# Nanobody design against a fungal HTH luxR-type domain

The target is an HTH luxR-type domain-containing protein from the Leotiomyceta, a group of fungi. The sequence used here may be just one domain of the protein.

Target sequence: MAPHDSATRAQVVALKVFGASNEDIEQQTGIKARTVNSIYDRAIQRGFNPYAEHPIVYNIHVEDAPRSGRP

The binder is a nanobody (VHH), numbered sequentially along its chain, as is the target.

Starting nanobody: QVQLQESGGGLVQAGGSLRLSCAVSGSIFSLNIMDWYRQAPGKQRELVASLRGNGDTYYADSVKGRFTITRDNAKNTVYLQMNSLKPEDTAVYYCHALVLLSIALLEYEDYWGQGTQVTVSS

This is the structural model for those sequences.
């Protein structure tokens, strides 16, 4: 599978918030179970609040690193 | 079409215990997040406890160690066990469900119960 895009990463974050297992997320999205945690943790680091009344995933939570490189 | 109804509130002395129940009706096995919120007069509504579909829990610092959220899937009911109650716990307690309607569209919908009063006397 080609590298995942931000829309797929947003689905990973949403599924993780609702308590899907990493294995189920891999089956649904094709993203490897180990990578699921990395995507979710990065969203948290970028300001995603999974305990907000409406935990909306914004593009900034899941977009690729800036052009100058990874943080 | 999802309806939440709380029960189990009341008046209790400080140090006492109550168990709140939230009966969930409707087709809800797609629900992955169940919460308890509370609102004291003149204050903003605050998250007290949250239960994720995989069993993970979250508690506000003010209640951690004293409150426990659980689910009984057979009864389609979520509970909040409240121990060592303090006057500061006095509030209307609301059951809240967050439903993922569409993974592809990332559409969510929330449902609220009508609330149950908990009053802790000193």
């Amino acid at each position: 599978m080609a590298p995942h895009d931000s829309a797929t990463r947003a689905q990973v974050v949403a599924l993780k918030v609702f308590g899907a297992s990493n294995e189920d997320i891999e089956q649904q999205t094709g993203i490897k179970a180990r990578t699921v945690n990395s995507i979710y943790d990065r969203a948290i680091q970028r300001g995603f609040n999974p305990y907000a009344e409406h935990p909306i995933v914004y593009n900034i939570h899941v977009e690729d690193a800036p052009r100058s490189g990874r943080p | 079409q999802v309806q939440l109804q709380e029960s189990g509130g009341g008046l209790v002395q400080a140090g006492g215990s109550l168990r709140l129940s939230c009966a969930v009706s409707g087709s809800i096995f797609s629900l992955n997040i169940m919460d308890w919120y509370r609102q004291a007069p003149g204050k903003q509504r605050e998250l007290v406890a949250s239960l994720r579909g995989n069993g993970d829990t979250y508690y506000a610092d003010s209640v951690k160690g004293r409150f426990t959220i659980t689910r009984d899937n057979a009864k389609n009911t979520v509970y909040l066990q409240m121990n060592s109650l303090k006057p500061e716990d006095t509030a209307v307690y609301y059951c809240h469900a967050l439903v993922l309607l569409s993974i592809a569209l990332l559409e969510y919908e929330d449902y609220w119960g009508q609330g149950t009063q908990v009053t802790v006397s000193s």

The site on the target combines a helical face (Gln11, Ala14, Leu15, Val17 and Phe18), the loop just after it (Gly19 and Ala20) and a second loop running from Pro50 to Val57. All structures and changes in binding described here are predictions, not measurements.

Each design makes one or more swaps in the parent, meaning the best nanobody up to that point, and is compared with it. Swaps always refer to binder residues.

## CDR3 along the target's helix and second loop

D110E leaves predicted affinity about the same, and the starting nanobody remains the parent. The binder's Asp110 hydrogen-bonds to and rests against target His54, while sitting near the like charge of target Glu53. Glutamate is longer by a methylene but keeps the same arrangement, including the potentially repulsive neighbour. Nearby, binder Tyr108 loses contact with target Pro55.

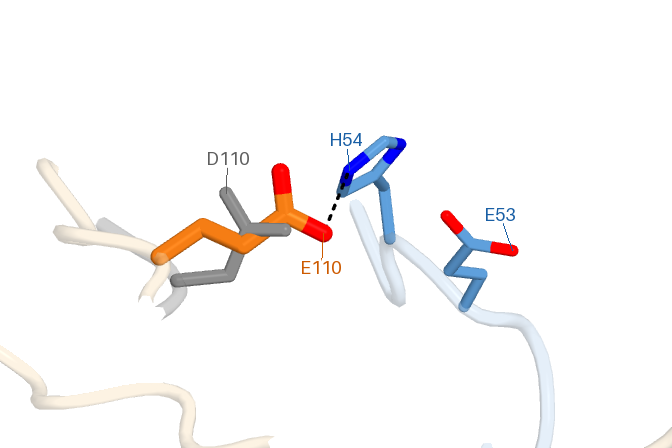
D110E beside target Glu53 and His54, with the old side chain in gray, the new one in orange and target residues in blue. In every panel, a dashed line is a polar contact in that particular model; the text follows the consensus of the predictions, so the two can differ.

Y108G is predicted to weaken binding. The ring of binder Tyr108 lies against target Phe18 and Pro55, spanning the helix and the second loop, whereas glycine makes no lasting contact. The backbone hydrogen bond from binder Gly53 to target Phe18 also goes, as do the contacts of binder Ile103 with target Gln11 and binder Leu106 with target Ala10. These wider losses suggest that the ring helps seat the nanobody as well as covering nonpolar surface.

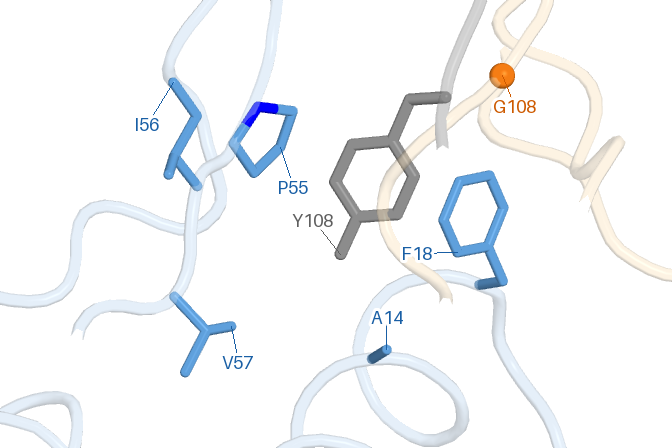
Y108G with target Ala14, Phe18, Pro55, Ile56 and Val57.

E107R gives no real change in predicted binding. Neither glutamate nor arginine engages the target steadily from this CDR3 position, which probably explains why reversing the charge matters so little. The neighbouring binder Tyr108 picks up a contact with target His54, without an evident benefit.

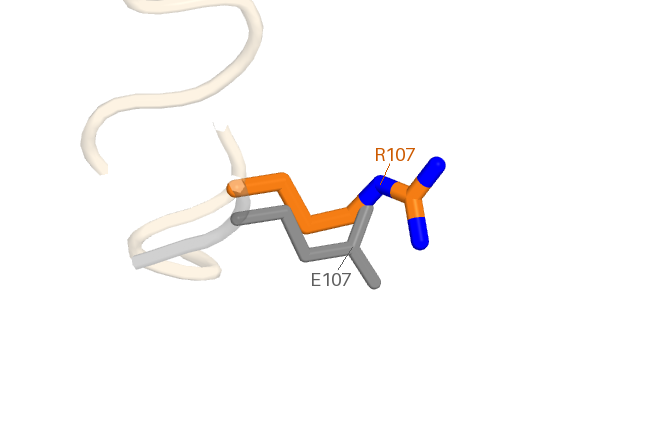
E107R, with no target residue near enough to be drawn.

With A104T, predicted affinity stays level. Binder Ala104 only grazes target Gln11, and threonine does the same. Its extra methyl and hydroxyl groups appear to find no partner at this edge of the interface.

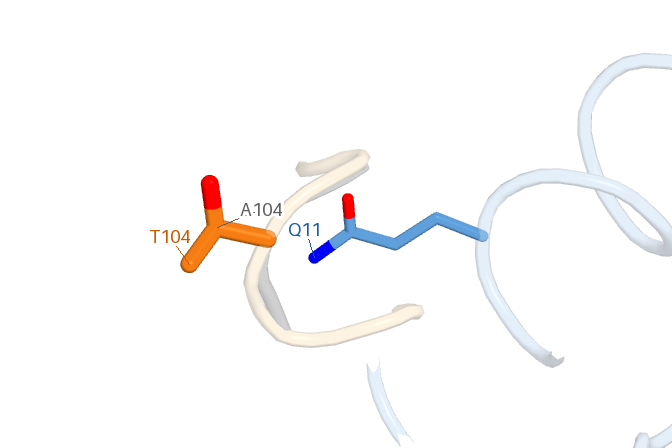
A104T next to target Gln11.

## The binder loops around target Phe18

The design combining N32S, L98V and L105N is a poorer predicted binder. In CDR1, position 32 just brushes target Phe18 before and after, and in CDR3, position 105 stays clear of the target. The visible difference is at binder position 98, where leucine touches both target Phe18 and Pro55 but the shorter valine reaches only Phe18. That lost reach is a plausible cause, although the swaps are not tested separately.

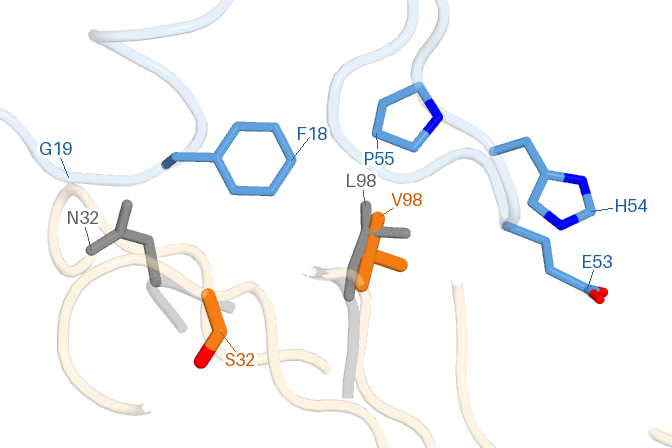
L98V and N32S near target Phe18, Gly19, Glu53, His54 and Pro55.

Y108F is predicted to bind about as tightly as the parent. Phenylalanine keeps tyrosine's contacts with target Phe18 and Pro55 and also meets His54 and Ile56, though the added contacts bring no gain. Set beside the glycine result, this suggests that the ring does the useful work at binder position 108 and that the hydroxyl is dispensable in this parent.

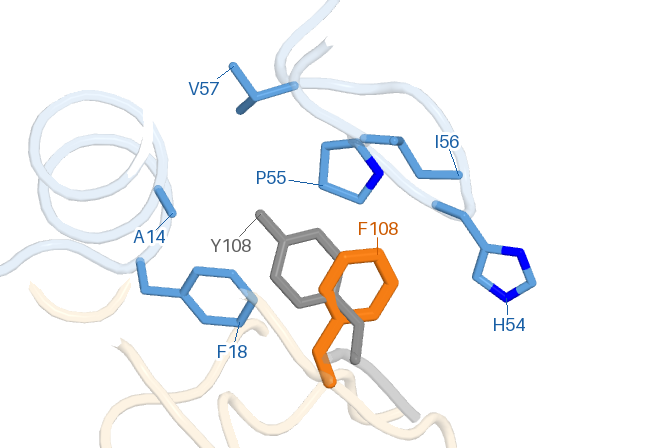
Y108F among target Phe18, His54, Pro55 and Ile56.

I33Y brings a predicted loss. Binder Ile33, in CDR1, fits against target Val17 and Phe18, a nonpolar patch well suited to a compact aliphatic side chain. With tyrosine there, the complex cannot be modelled with confidence, so its contacts are unknown. The larger ring may simply not fit.

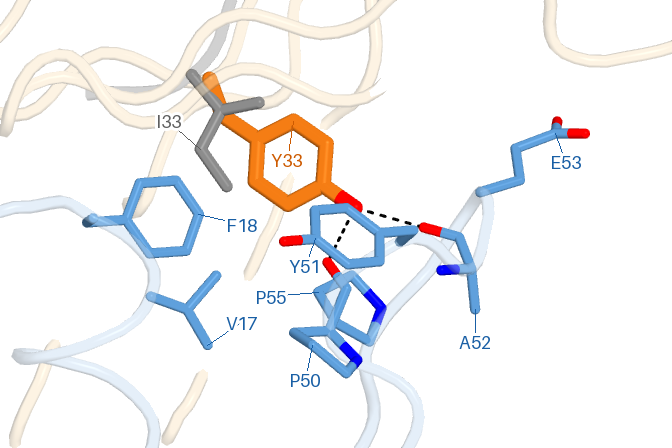
I33Y with target Val17, Phe18 and the loop around Tyr51.

## CDR2 and CDR3 between target Phe18 and the second loop

Together, R52N, Y58L and A104G lower predicted affinity. Binder Arg52, in CDR2, hydrogen-bonds to the backbone of target Pro50 and lies against Tyr51. The shorter asparagine gives up both, bonding instead to the backbone of target Val17 and touching Phe18 and Gly19. Binder Leu58 still meets target Tyr51, as the tyrosine did, and binder Gly104 remains marginal at target Gln11. Binder Tyr108 also slips off target Pro55. A looser hold on the second loop is a reasonable explanation, but no single swap can be blamed.

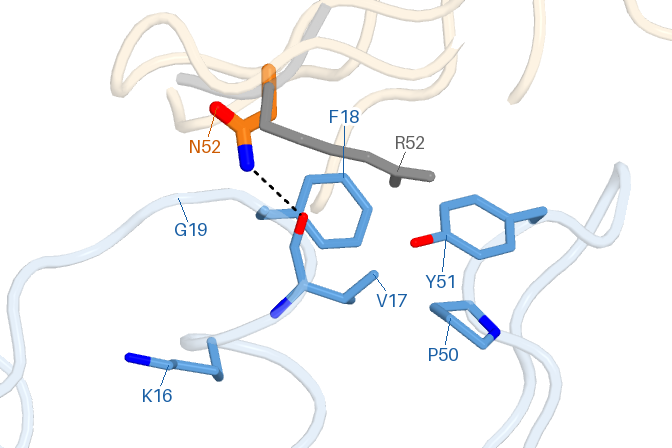
R52N with target Val17, Phe18, Gly19, Pro50 and Tyr51.

L98P causes a large predicted loss. The parent's Leu98 bridges target Phe18 and Pro55, while the proline variant has no reliable modelled position on the target. Proline lacks leucine's reach, has no backbone NH and restricts backbone angles. It may therefore both remove packing and distort the base of CDR3.

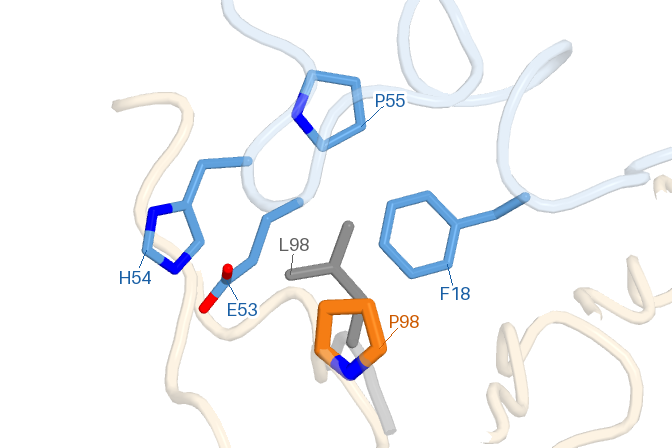
L98P near target Phe18, Glu53, His54 and Pro55.

The combination of N32D, N54D and L98P is predicted to bind far more weakly, again without a trustworthy model of the complex. In the parent, binder Asn32 skims target Phe18, binder Asn54 rests on target Gly19, and binder Leu98 spans target Phe18 and Pro55. Since L98P alone gives a large predicted loss, this design says little about the aspartates beyond their failure to rescue it.

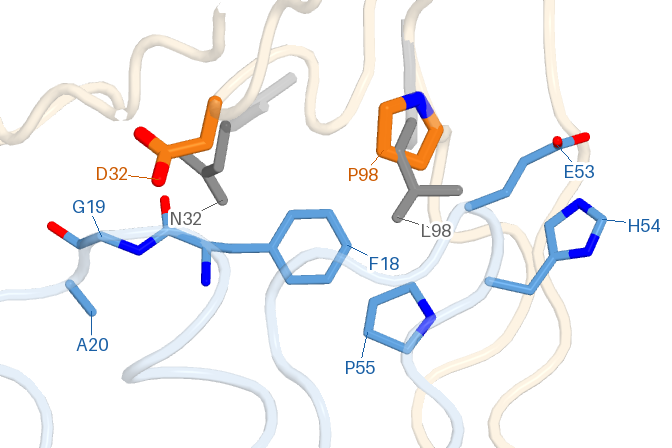
L98P and N32D, laid onto the earlier design's pose, near target Phe18, Gly19, Ala20 and Pro55.

N32K, L106D and Y108S together are predicted to weaken binding. Lysine at binder position 32 stays as peripheral as asparagine. Binder Leu106 lies against target Ala10 and Gln11, but aspartate makes no steady contact, and serine at 108 leaves target Pro55 and scarcely reaches Phe18. Binder Leu98 gains a contact with target His54, while binder Gly53 loses its backbone bond to target Phe18, as it does with Y108G. Trading bulky side chains for small polar ones probably strips useful packing from CDR3, though each swap's share is unknown.

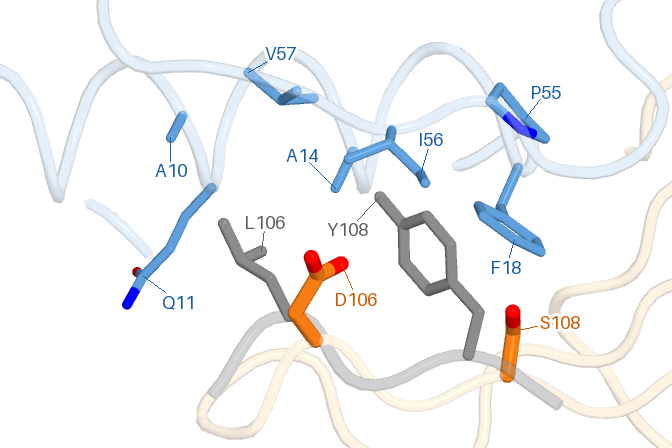
Y108S and L106D with target Ala10, Gln11, Ala14, Phe18 and Pro55.

## Contacts at the helix end and target Tyr51

G53S is predicted to strengthen binding, and this design becomes the parent. The backbone of binder residue 53, in CDR2, hydrogen-bonds to the backbone of target Phe18 with either glycine or serine. Elsewhere, binder Ile33 loses its contact with target Val17, so the contacts do not explain the gain. One possibility is that serine, being less flexible than glycine, steadies the turn that presents the bond.

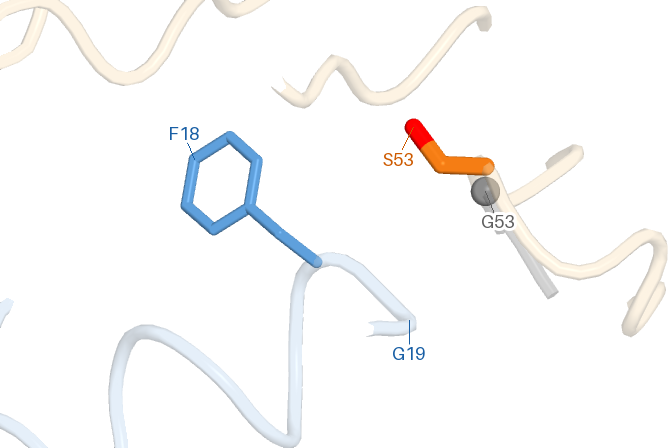
G53S beside target Phe18 and Gly19.

L100M, made on the parent carrying Ser53, leaves predicted affinity essentially unchanged. Binder Leu100 in CDR3 sits against target Phe18, and methionine keeps that contact while extending to Ala14. Both nonpolar chains seem to suit this surface, and methionine's greater flexibility may offset its extra reach.

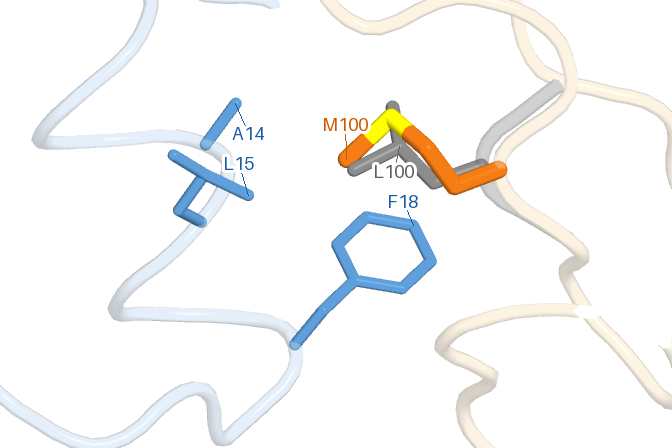
L100M against target Ala14, Leu15 and Phe18.

Y58W is neither a better nor a poorer predicted binder. Tyrosine and tryptophan at this CDR2 position both rest against target Tyr51. The larger ring finds no new partner, so it apparently fills the same role.

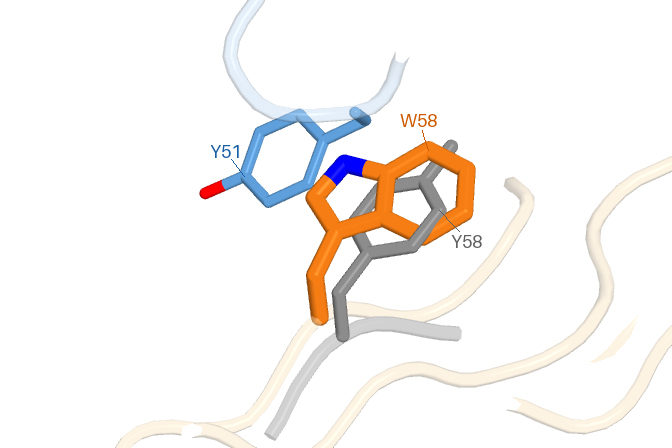
Y58W next to target Tyr51.

R52K, L98I and L100F together make predicted affinity far lower, and the binding mode becomes uncertain. In this parent, binder Arg52 hydrogen-bonds to the backbones of target Val17 and Pro50 and lies against Val17 and Tyr51. Binder Leu98 touches target Phe18 and Pro55, and binder Leu100 touches target Phe18. The swaps keep charge or nonpolar character but alter shape: lysine lacks arginine's flat group of hydrogen-bond donors, isoleucine branches closer to the backbone, and phenylalanine is bulkier than leucine. Any of these could upset the fit.

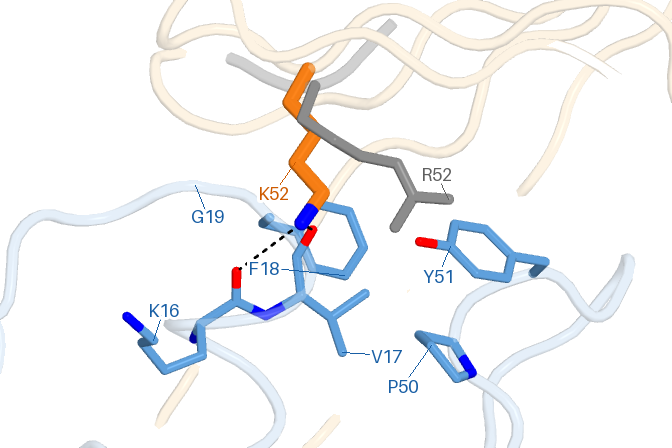
R52K with target Val17, Phe18, Pro50 and Tyr51.

## Binder contacts with target His54 and the helical face

D110E, this time on the parent carrying Ser53, gives a predicted gain and is carried forward. Like aspartate, binder Glu110 hydrogen-bonds to and rests against target His54 while staying near target Glu53. The longer chain might allow better geometry, but the contacts show no reason for the gain. The same swap is neutral on the starting nanobody, so its value appears to depend on the rest of the binder.

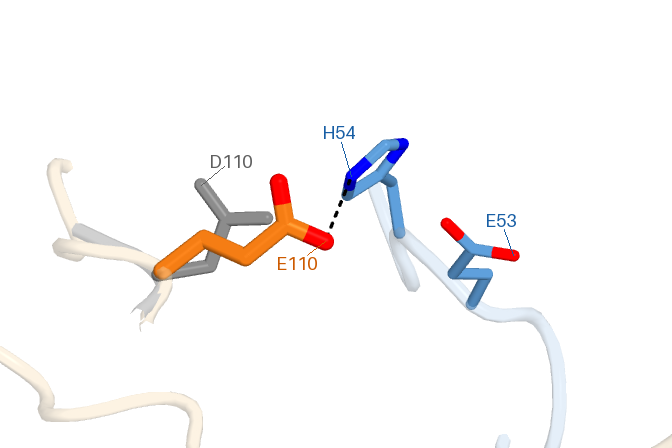
D110E in the Ser53 parent, beside target Glu53 and His54.

With L31Y, L100M and L106S, predicted binding holds roughly steady, and the parent is kept. Binder Leu31 in CDR1 touches target Phe18 and Ala20, and tyrosine adds a contact with Leu15 and a hydrogen bond to Asp24. Binder Met100 spreads from target Phe18 to Ala14 and Leu15. Serine at binder position 106, however, gives up leucine's packing on target Ala10 and Gln11 and only skims Gln11 and Ala14. The added and lost contacts may cancel, or each may matter little.

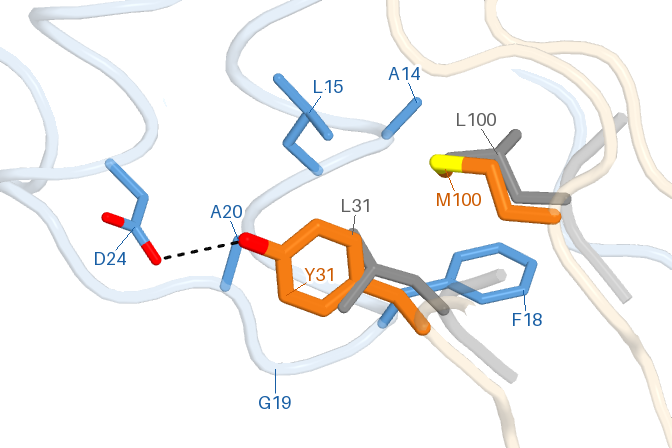
L31Y and L100M with target Ala14, Leu15, Phe18, Ala20 and Asp24.

The design with I103V, L105G and E107R is predicted to bind more tightly and becomes the parent. Binder Val103 keeps isoleucine's contacts with target Gln11 and Leu15 and adds Ala14. Binder positions 105 and 107 have no steady contact before or after. Between them, the unchanged Leu106 moves from target Ala10 and Gln11 to Ala14, Phe18 and Pro55, a more nonpolar setting that should suit leucine. The swaps may reshape CDR3 to allow this move, perhaps through glycine's backbone freedom. None can take the credit alone, and E107R by itself is neutral on the starting nanobody.

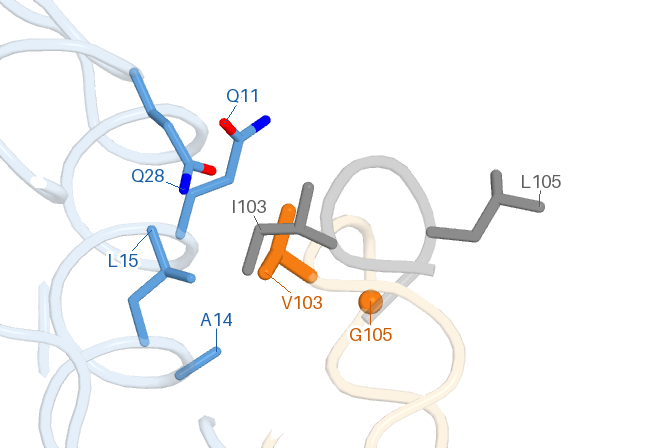
I103V and L105G near target Gln11, Ala14, Leu15 and Gln28.

## The resulting nanobody

The best design overall carries G53S, I103V, L105G, E107R and D110E. Its predicted affinity is far higher than that of the starting nanobody, and its interface is modelled with confidence.

Final sequence: QVQLQESGGGLVQAGGSLRLSCAVSGSIFSLNIMDWYRQAPGKQRELVASLRSNGDTYYADSVKGRFTITRDNAKNTVYLQMNSLKPEDTAVYYCHALVLLSVAGLRYEEYWGQGTQVTVSS

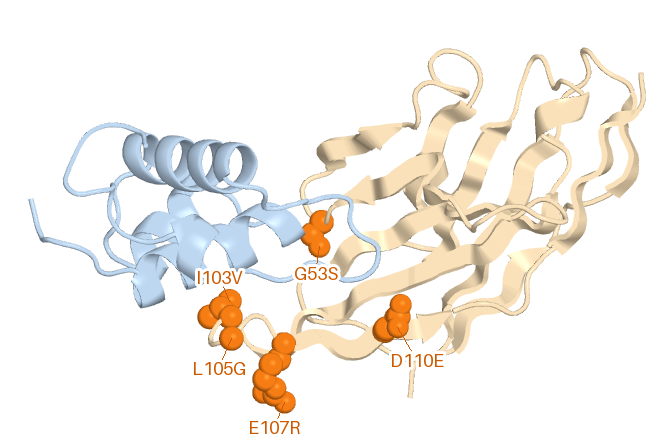
The whole final complex, with the target in pale blue, the binder in pale orange and side chains that differ from the start as orange spheres.

## What this target wants from a binder

The predictions favor a close nonpolar fit around target Phe18. Binder Leu31, Ile33 and Leu100 surround it, while Leu98, Leu106 and Tyr108 connect it to target Pro55 and Val103 covers the adjoining helix. Position 98 does best as leucine, 33 as the compact isoleucine, and 108 as an aromatic ring. Position 100 accepts leucine or methionine.

In CDR2, they favor serine at 53, whose backbone bonds to target Phe18, and keeping Arg52, which links the backbones of target Val17 and Pro50, although Arg52 is only ever replaced alongside other swaps. Tyrosine or tryptophan at binder position 58 suits target Tyr51. Further along the target's loop, His54 pairs with binder Glu110, preferred to aspartate once Ser53 is present. Target Glu53 forms a salt bridge with framework Arg45 and sits against framework Tyr37 and Trp112, none of which is varied here.

The predictions argue against proline at binder position 98, tyrosine at 33, removing the ring at 108, and reshaping 52, 98 and 100 at once. Extra contacts alone do not ensure a predicted gain. The favored CDR3 has Val103, Gly105 and Arg107 as a set, with Leu106 settled against target Phe18 and Pro55.